Designing an antibody against a TrmB N-terminal domain

This site poses a mixed chemical problem: helices offer leucines and a tyrosine beside acidic and basic side chains, while neighbouring loops add polar groups and backbone. A binder has to cover the greasy parts without leaving the polar ones short of partners. The target is the transcription regulator TrmB N-terminal domain-containing protein from Natrialbaceae, and the binder is an antibody Fv. All structures and binding outcomes here are predictions, untested by experiment.

Target sequence: MASQSPQGIDVSIPAGLDSAQAKLVYLYVAASGTATPERLCDDLSVKKGTVLSITSTLRDRGHLERTDSGFRLA

Starting antibody: VH: QVQLVQSGSEVKKPGASVTVSCKASGYTFTDRQIHWVRQAPGQGLEWIGWITPRVGMFNYGQKFEDRVSMTRETSISTAYMELRSLRSDDTAVYYCLTTDSFDGYGSAYWGQGTLVTVSS VL: DIQMTQSPSTLSASVGDRVTITCRASQTINNYLAWYQQKPGKAPNILIYKASNLANGVPARFSGGGSGTEFTLTISGLQPDDFATYYCQQHGSLLWTFGQGTKVEIK

The two are predicted to dock like this:
């Protein structure tokens, strides 16, 4: 098993997030309160196309919402 | 000018712990990941993990997950790496480093290295 | 984890030679591959980023190529300053992985 990244953030991850990168995106937004796509790329080492795909999926599933300042938990 | 300055060398006995510090200057500390890499004498580079100073999230190499802790103190722009339950094969130079961004702009900034010697 | 395999482990060459070092990833890393040069007692220096881009201040005799899983570092017209150890490094996943290194020695 590839290591699921232990992130040091004490927040429950929604069921059904299968990728390590999706889990990191969710946890980052939970910890930071808000995050832009650019911040997610830089702080999580995830390329922009992947960030956009993940955030779109998380929004579609009701886990994130878009605001004027980036994404936050829905 | 980006600069990473590490704490001095350490001599430890097996079973002890060591903490290496890495003080950053010349950029906004919370804007970039800090990575830790080590190199045993005569050996190659081995990645230990990264920390995101803004929120304190970390990601460790599988080999180190049970023994390493990475933290930071943003008020003094300093990252820390603790390695516990030391054994002789942990003898190495430990480096911190950062880059311009995820994609890189042709610069990587390494600390000067910290020699940790583990001997009985 | 993504494994990075360099070849050869050691390479003997003369000043003026063209040398090529290869690096293979166990799965695609697109172009998220860097090359580093390290001299004894010093921290590594970046040579190449994103597989083919020359880092700041690096001489034009260094070039990088490849994408996906197969990458090369080429030194055209080897100079005395180029006898060192070279590492490839991937960052196409959340984990970094270094190749085991290639030592370039004088023949």
């Amino acid at each position: 098993m590839a290591s699921q990244s232990p992130q040091g953030i004490d927040v429950s991850i929604p069921a059904g997030l299968d990728s390590a990168q999706a889990k990191l995106v969710y946890l980052y937004v939970a910890a930071s309160g808000t995050a832009t796509p650019e911040r997610l790329c830089d702080d999580l080492s995830v390329k922009k196309g992947t960030v956009l795909s993940i955030t779109s999926t998380l929004r579609d599933r009701g886990h994130l919402e878009r605001t004027d300042s980036g994404f936050r938990l829905a | 000018q980006v600069q990473l300055v590490q704490s001095g060398s350490e001599v430890k006995k097996p079973g002890a712990s060591v903490t290496v510090s890495c003080k950053a200057s010349g950029y906004t500390f919370t804007d970039r990941q800090i990575h830790w890499v080590r190199q045993a004498p005569g050996q190659g580079l081995e990645w230990i993990g990264w920390i995101t100073p803004r929120v304190g999230m970390f990601n460790y190499g599988q080999k180190f997950e049970d023994r390493v802790s990475m933290t930071r103190e943003t008020s003094i722009s300093t990252a820390y790496m603790e390695l516990r339950s030391l054994r002789s094969d942990d003898t190495a130079v430990y480096y911190c480093l950062t880059t311009d961004s995820f994609d890189g702009y042709g610069s990587a900034y390494w600390g000067q290295g910290t020699l940790v010697t583990v001997s009985s | 984890d993504i494994q990075m395999t360099q070849s050869p482990s050691t390479l003997s060459a003369s000043v003026g030679d063209r040398v090529t070092i290869t690096c293979r990833a166990s799965q695609t890393i697109n172009n998220y591959l860097a090359w580093y040069q390290q001299k004894p007692g010093k921290a590594p220096n970046i040579l190449i980023y994103k597989a083919s881009n020359l880092a700041n201040g690096v001489p034009a005799r260094f070039s990088g190529g490849g994408s996906g899983t197969e990458f090369t570092l080429t030194i055209s017209g080897l100079q005395p300053d180029d006898f060192a150890t070279y590492y490839c490094q991937q960052h196409g996943s959340l984990l970094w992985t270094f190749g085991q290194g290639t030592k370039v020695e004088i023949k």

Residues are numbered sequentially along each chain, not by an antibody convention. Antibody residues are marked heavy-chain or light-chain. Each mutant is made from, and compared with, the best design so far, called the parent.

1. Q: What does heavy-chain T30S/S101G with light-chain N30S do? The original residues only graze target D43, D42 and K47, respectively. A: The prediction is essentially unchanged, and the parent stays. Neither new serine makes a steady contact, and the glycine still brushes target D42. These side chains probably contribute little to begin with.

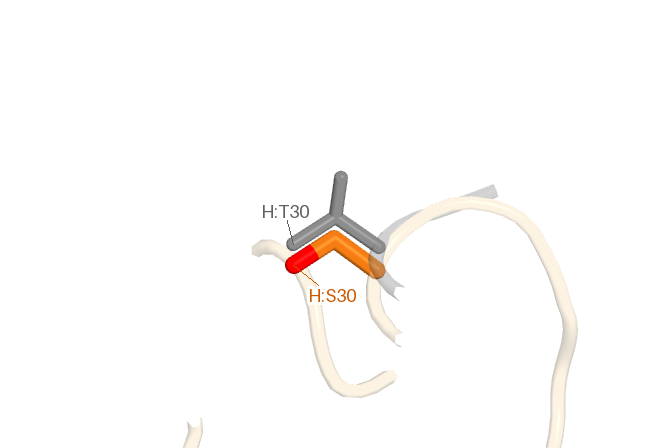
Heavy-chain T30S has no target residue near enough to draw; in all close-ups, the old side chain is gray, the new one orange and the target blue. Here and below, any dashes link polar atoms that lie close in one sampled model; the text follows the consensus of the predictions, so the two can differ.

2. Q: How does heavy-chain F58S/S101K fare? The phenylalanine, in CDR-H2, lies against target P6, Q7 and G8, while the CDR-H3 serine skims target D42. A: The pair is expected to help and becomes the parent. Heavy-chain S58 only brushes target Q4, and heavy-chain K101 forms no salt bridge with nearby target D42. The contacts do not explain the gain, and neither mutation can be credited alone.

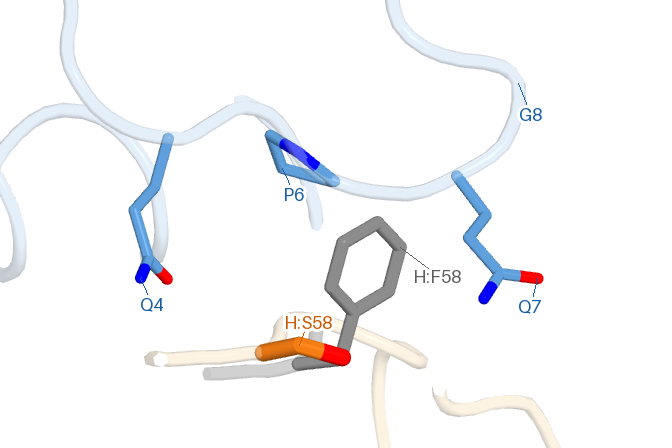
Heavy-chain F58S with target Q4, P6, Q7 and G8.

3. Q: What about heavy-chain R54Y? This CDR-H2 arginine forms a salt bridge with target D43 and rests against target R39 despite their like charges. A: It is a predicted loss and is set aside. The tyrosine makes only glancing contact with target Y28, S32, R39 and D43. Relief from charge repulsion apparently does not repay the lost salt bridge and packing.

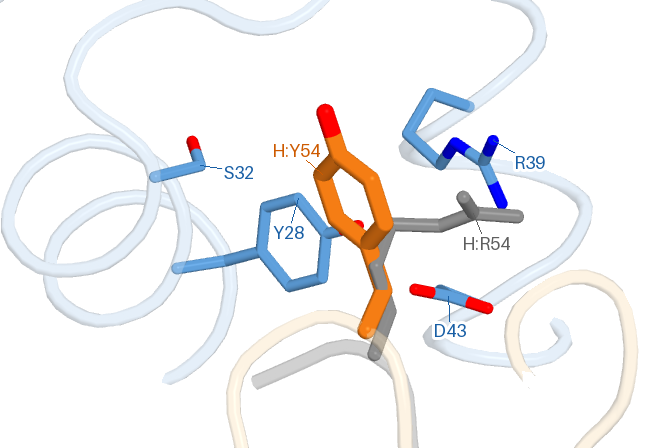
Heavy-chain R54Y with target Y28, S32, R39 and D43.

4. Q: What follows from heavy-chain N59S, where the CDR-H2 asparagine hydrogen-bonds to target Q4? A: This is expected to hurt, so the parent stays. The serine and light-chain L95 now touch target M1, and heavy-chain S58 gains a backbone hydrogen bond with target Q4. These contacts near the chain's tip seem a poor exchange for the asparagine's bond.

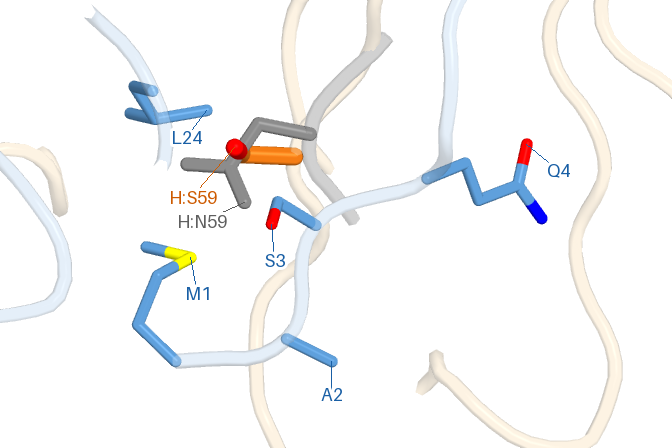
Heavy-chain N59S with target M1 to Q4 and L24.

5. Q: What happens with heavy-chain N59D/F102A plus light-chain Y32H? The asparagine bonds to target Q4, the CDR-H3 phenylalanine covers target S45, V46 and K47, and the CDR-L1 tyrosine leans on target K47. A: A large predicted loss rules this mutant out. The antibody can no longer be placed reliably on the target. Changing both aromatic contacts at target K47 while adding a charge elsewhere may be too much, but the blame cannot be apportioned.

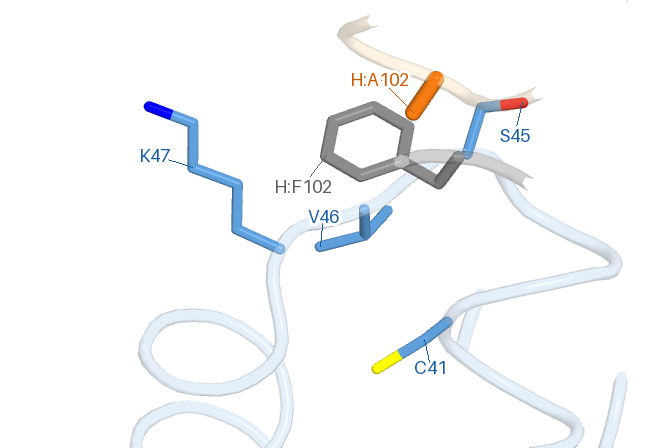
Heavy-chain F102A with target C41, S45, V46 and K47.

6. Q: How does heavy-chain R54K compare, with lysine replacing the arginine that pairs with target D43 and lies against target R39? A: It is expected to hurt badly and is dropped. No trustworthy bound arrangement emerges, so positive charge alone is not enough. Arginine's flat guanidinium group can stack against another arginine while bonding to a carboxylate, which may be why neither lysine nor tyrosine replaces it.

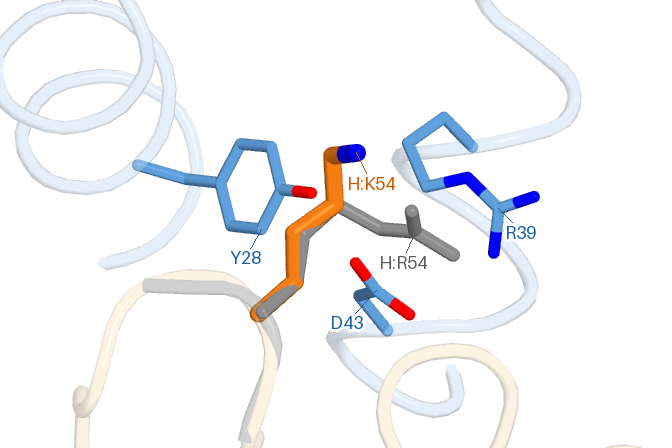
Heavy-chain R54K, overlaid on the parent's pose, with target Y28, R39 and D43.

7. Q: What does heavy-chain N59Y do in place of the asparagine that bonds to target Q4? A: It brings a large predicted gain and becomes the parent. The ring packs along target Q4, S5 and P6. Heavy-chain Q62 also meets target Q4, and heavy-chain T52 bonds to the backbone of target D43, though heavy-chain M57 leaves target L27. A broad aromatic face probably supports the target's N-terminal loop better than a small polar group can.

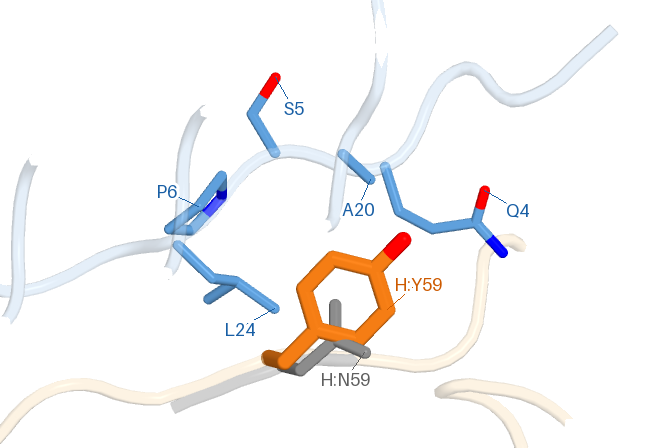
Heavy-chain N59Y with target Q4, S5, P6, A20 and L24.

8. Q: What about heavy-chain Y59H, exchanging the ring that lies along target Q4, S5 and P6? A: The result is a predicted loss, and tyrosine stays. Histidine merely grazes target M1 and L24. Heavy-chain T52 and S58 also lose their hydrogen bonds to the backbone of target D43 and Q7, respectively. The smaller, more polar ring seems unable to hold the loop in the same place.

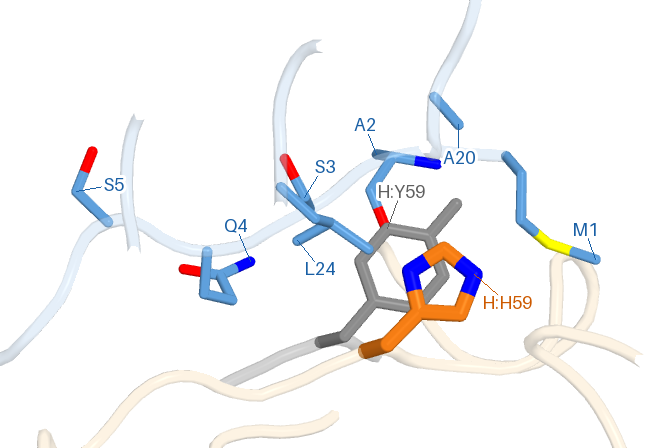
Heavy-chain Y59H with target M1 to S5, A20 and L24.

9. Q: How does heavy-chain F102A with light-chain L94F/L95I fare? The phenylalanine covers target S45, V46 and K47; in CDR-L3, the first leucine meets target A20, Q21 and L24, and the second target Q4. A: Together they are expected to help, and all are carried forward. Light-chain F94 keeps the leucine's contacts and adds target S45, while the alanine and isoleucine make no steady contact. The backbone of light-chain H91 now bonds to target K47, and heavy-chain M57 gains target L27 and L44. The new ring may partly take over from the one removed, although no mutation is isolated here.

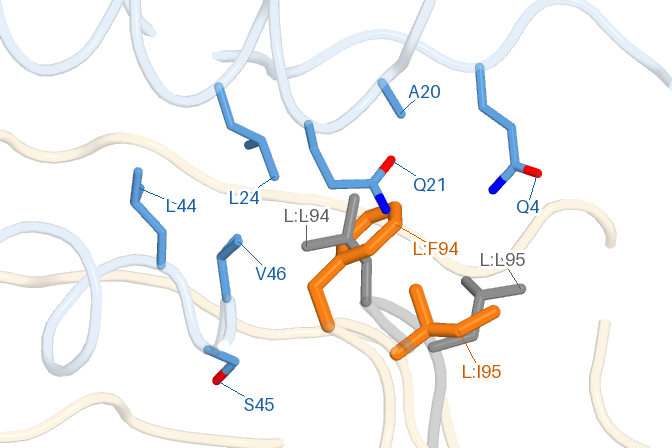
Light-chain L94F/L95I with target Q4, A20, Q21, L24 and L44 to V46.

10. Q: What comes of heavy-chain T52I with light-chain G92R/F94Y? The threonine sits against target D43, the glycine skims target K47, and the phenylalanine contacts target A20, Q21, L24 and S45. A: The predicted loss is large, and the parent stands. The isoleucine touches target Y28 and D43, the arginine finds no steady partner, and the tyrosine keeps only target A20 and L24. Heavy-chain Q33, W50 and V55 lose packing too. Possible causes include a greasy group beside an acid, a positive charge near a lysine, and a hydroxyl on a largely nonpolar patch.

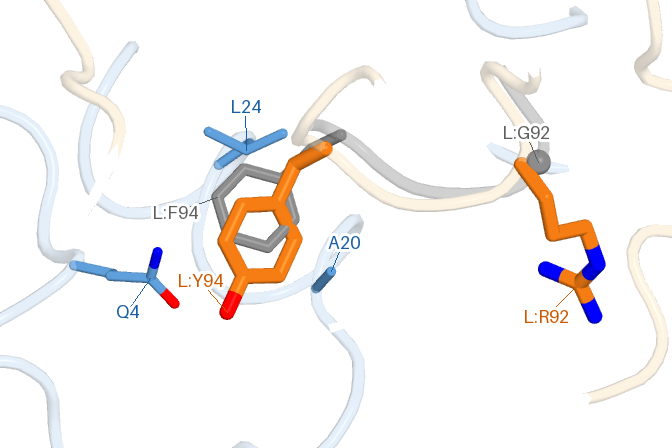
Light-chain G92R/F94Y, with the parent overlaid on the new pose, beside target Q4, A20 and L24.

11. Q: What does light-chain H91T do, given that the histidine's backbone bonds to target K47? A: It is predicted to be neutral and is not adopted. That bond disappears, but heavy-chain D103 forms a salt bridge with target K47, and heavy-chain A102 meets target D42 and S45. The lysine appears to trade one partner for another.

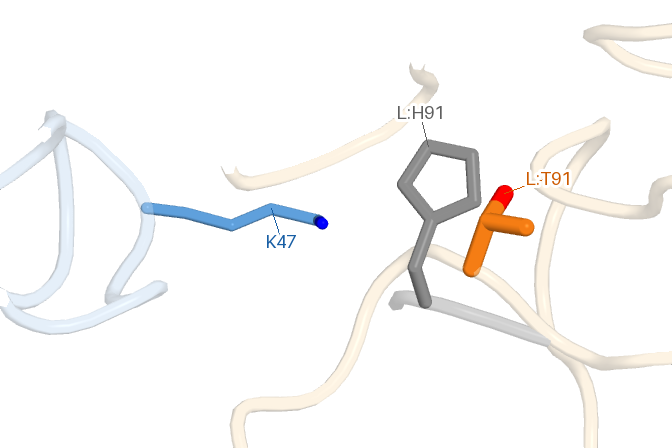
Light-chain H91T with target K47.

12. Q: What about heavy-chain T52S/V55I/S58F? The threonine touches target D43, the valine nestles among target I9, Y28, A31 and S32, and the serine bonds backbone to backbone with target Q7. A: This combination is expected to hurt and is discarded. Heavy-chain S52 adds a bond to the backbone of target D43, but the isoleucine keeps only target Y28. The phenylalanine makes faint contacts without the Q7 bond, and heavy-chain Y59 slips off target S5 and P6. Extra bulk in CDR-H2 may displace the target's loop.

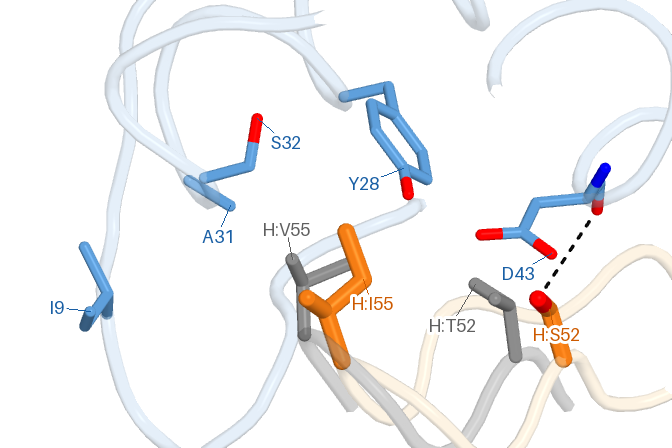
Heavy-chain T52S/V55I with target I9, Y28, A31, S32 and D43.

13. Q: How does heavy-chain R54K/Y59I compare? The arginine engages target R39 and D43, and the tyrosine now spans target Q4, S5, P6 and A20. A: A large predicted loss leaves the parent in place. The complex has no dependable modelled arrangement. Heavy-chain R54K did the same alone in an earlier parent, so little can be learned about the isoleucine.

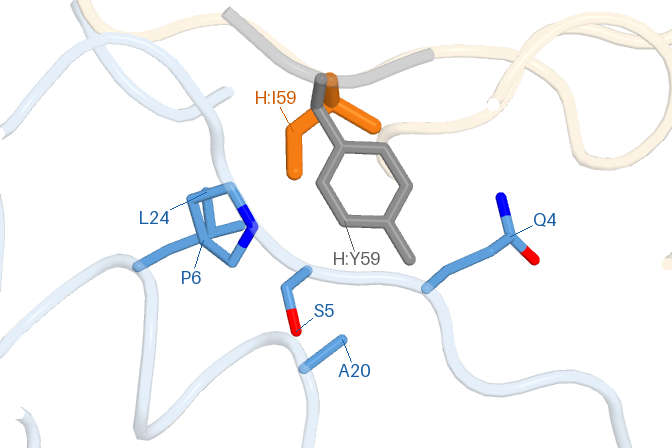
Heavy-chain Y59I, overlaid on the parent's pose, with target Q4, S5, P6, A20 and L24.

14. Q: What happens with heavy-chain S58F/Y59N, which restores the starting residues? The serine bonds to the backbone of target Q7, and the tyrosine covers target Q4, S5, P6 and A20. A: It is expected to hurt greatly and is not kept. The antibody shifts: the phenylalanine packs against target S3 and Q4, with a backbone bond to the latter, while the asparagine just brushes target M1. Heavy-chain V55 and M57 both lose target I9. This fits a role for tyrosine in seating the loop, though the phenylalanine may share the blame.

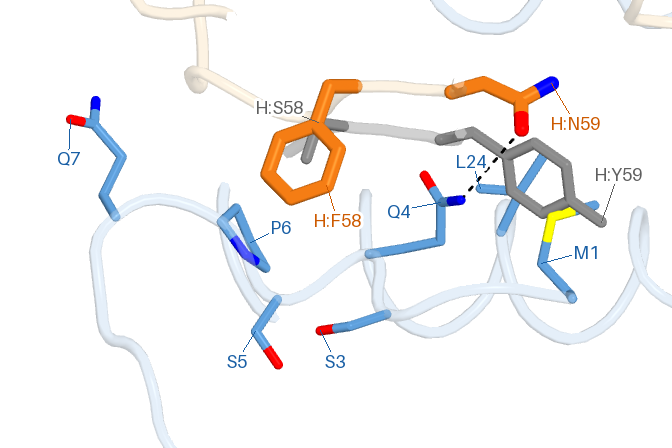
Heavy-chain S58F/Y59N with target M1, S3 to Q7 and L24.

15. Q: What does light-chain Y32D do where the tyrosine leans on target K47? A: No real change is predicted, and the parent is retained. The aspartate forms a salt bridge with target K47, but that lysine loses its bond to light-chain H91 and comes close to positively charged light-chain K50. The gain and the costs plausibly cancel.

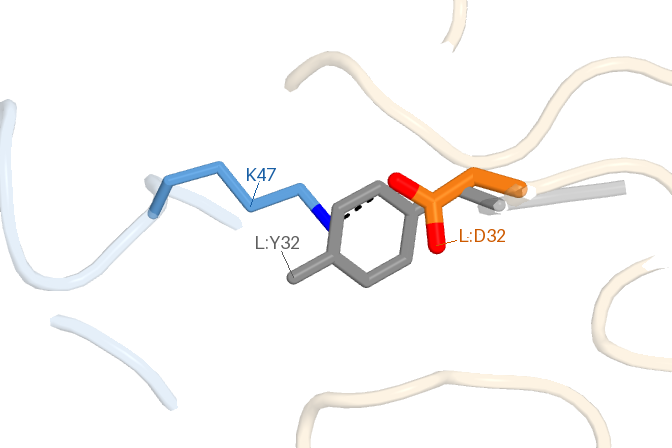
Light-chain Y32D with target K47.

The best design is mutant 9, carrying heavy-chain F58S/N59Y/S101K/F102A and light-chain L94F/L95I. It is a large predicted gain over the start, and its interface is modelled with confidence.

Final antibody: VH: QVQLVQSGSEVKKPGASVTVSCKASGYTFTDRQIHWVRQAPGQGLEWIGWITPRVGMSYYGQKFEDRVSMTRETSISTAYMELRSLRSDDTAVYYCLTTDKADGYGSAYWGQGTLVTVSS VL: DIQMTQSPSTLSASVGDRVTITCRASQTINNYLAWYQQKPGKAPNILIYKASNLANGVPARFSGGGSGTEFTLTISGLQPDDFATYYCQQHGSFIWTFGQGTKVEIK

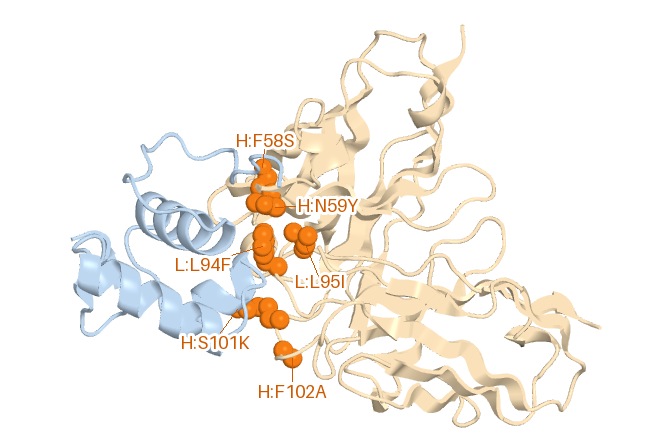
The final complex, with the target pale blue, the antibody pale orange and side chains that differ from the start as orange spheres.

So what does this target want? The predictions most clearly favor arginine at heavy-chain position 54, against target R39 and D43, and tyrosine at heavy-chain position 59, along target Q4 to P6. Heavy-chain W50, V55 and M57 supply nonpolar cover around target I9, L24, Y28 and L44, while heavy-chain Q33 hydrogen-bonds to target D43 and S45. On the evidence of combined mutations, the predictions also favor a small serine at heavy-chain position 58 and phenylalanine at light-chain position 94, over target A20, Q21, L24 and S45. Target K47 accepts several kinds of partner, with no predicted reward for a new salt bridge. The changes to avoid are lysine or tyrosine at heavy-chain position 54, smaller polar residues at heavy-chain position 59 and, less certainly, added bulk at heavy-chain positions 52, 55 and 58.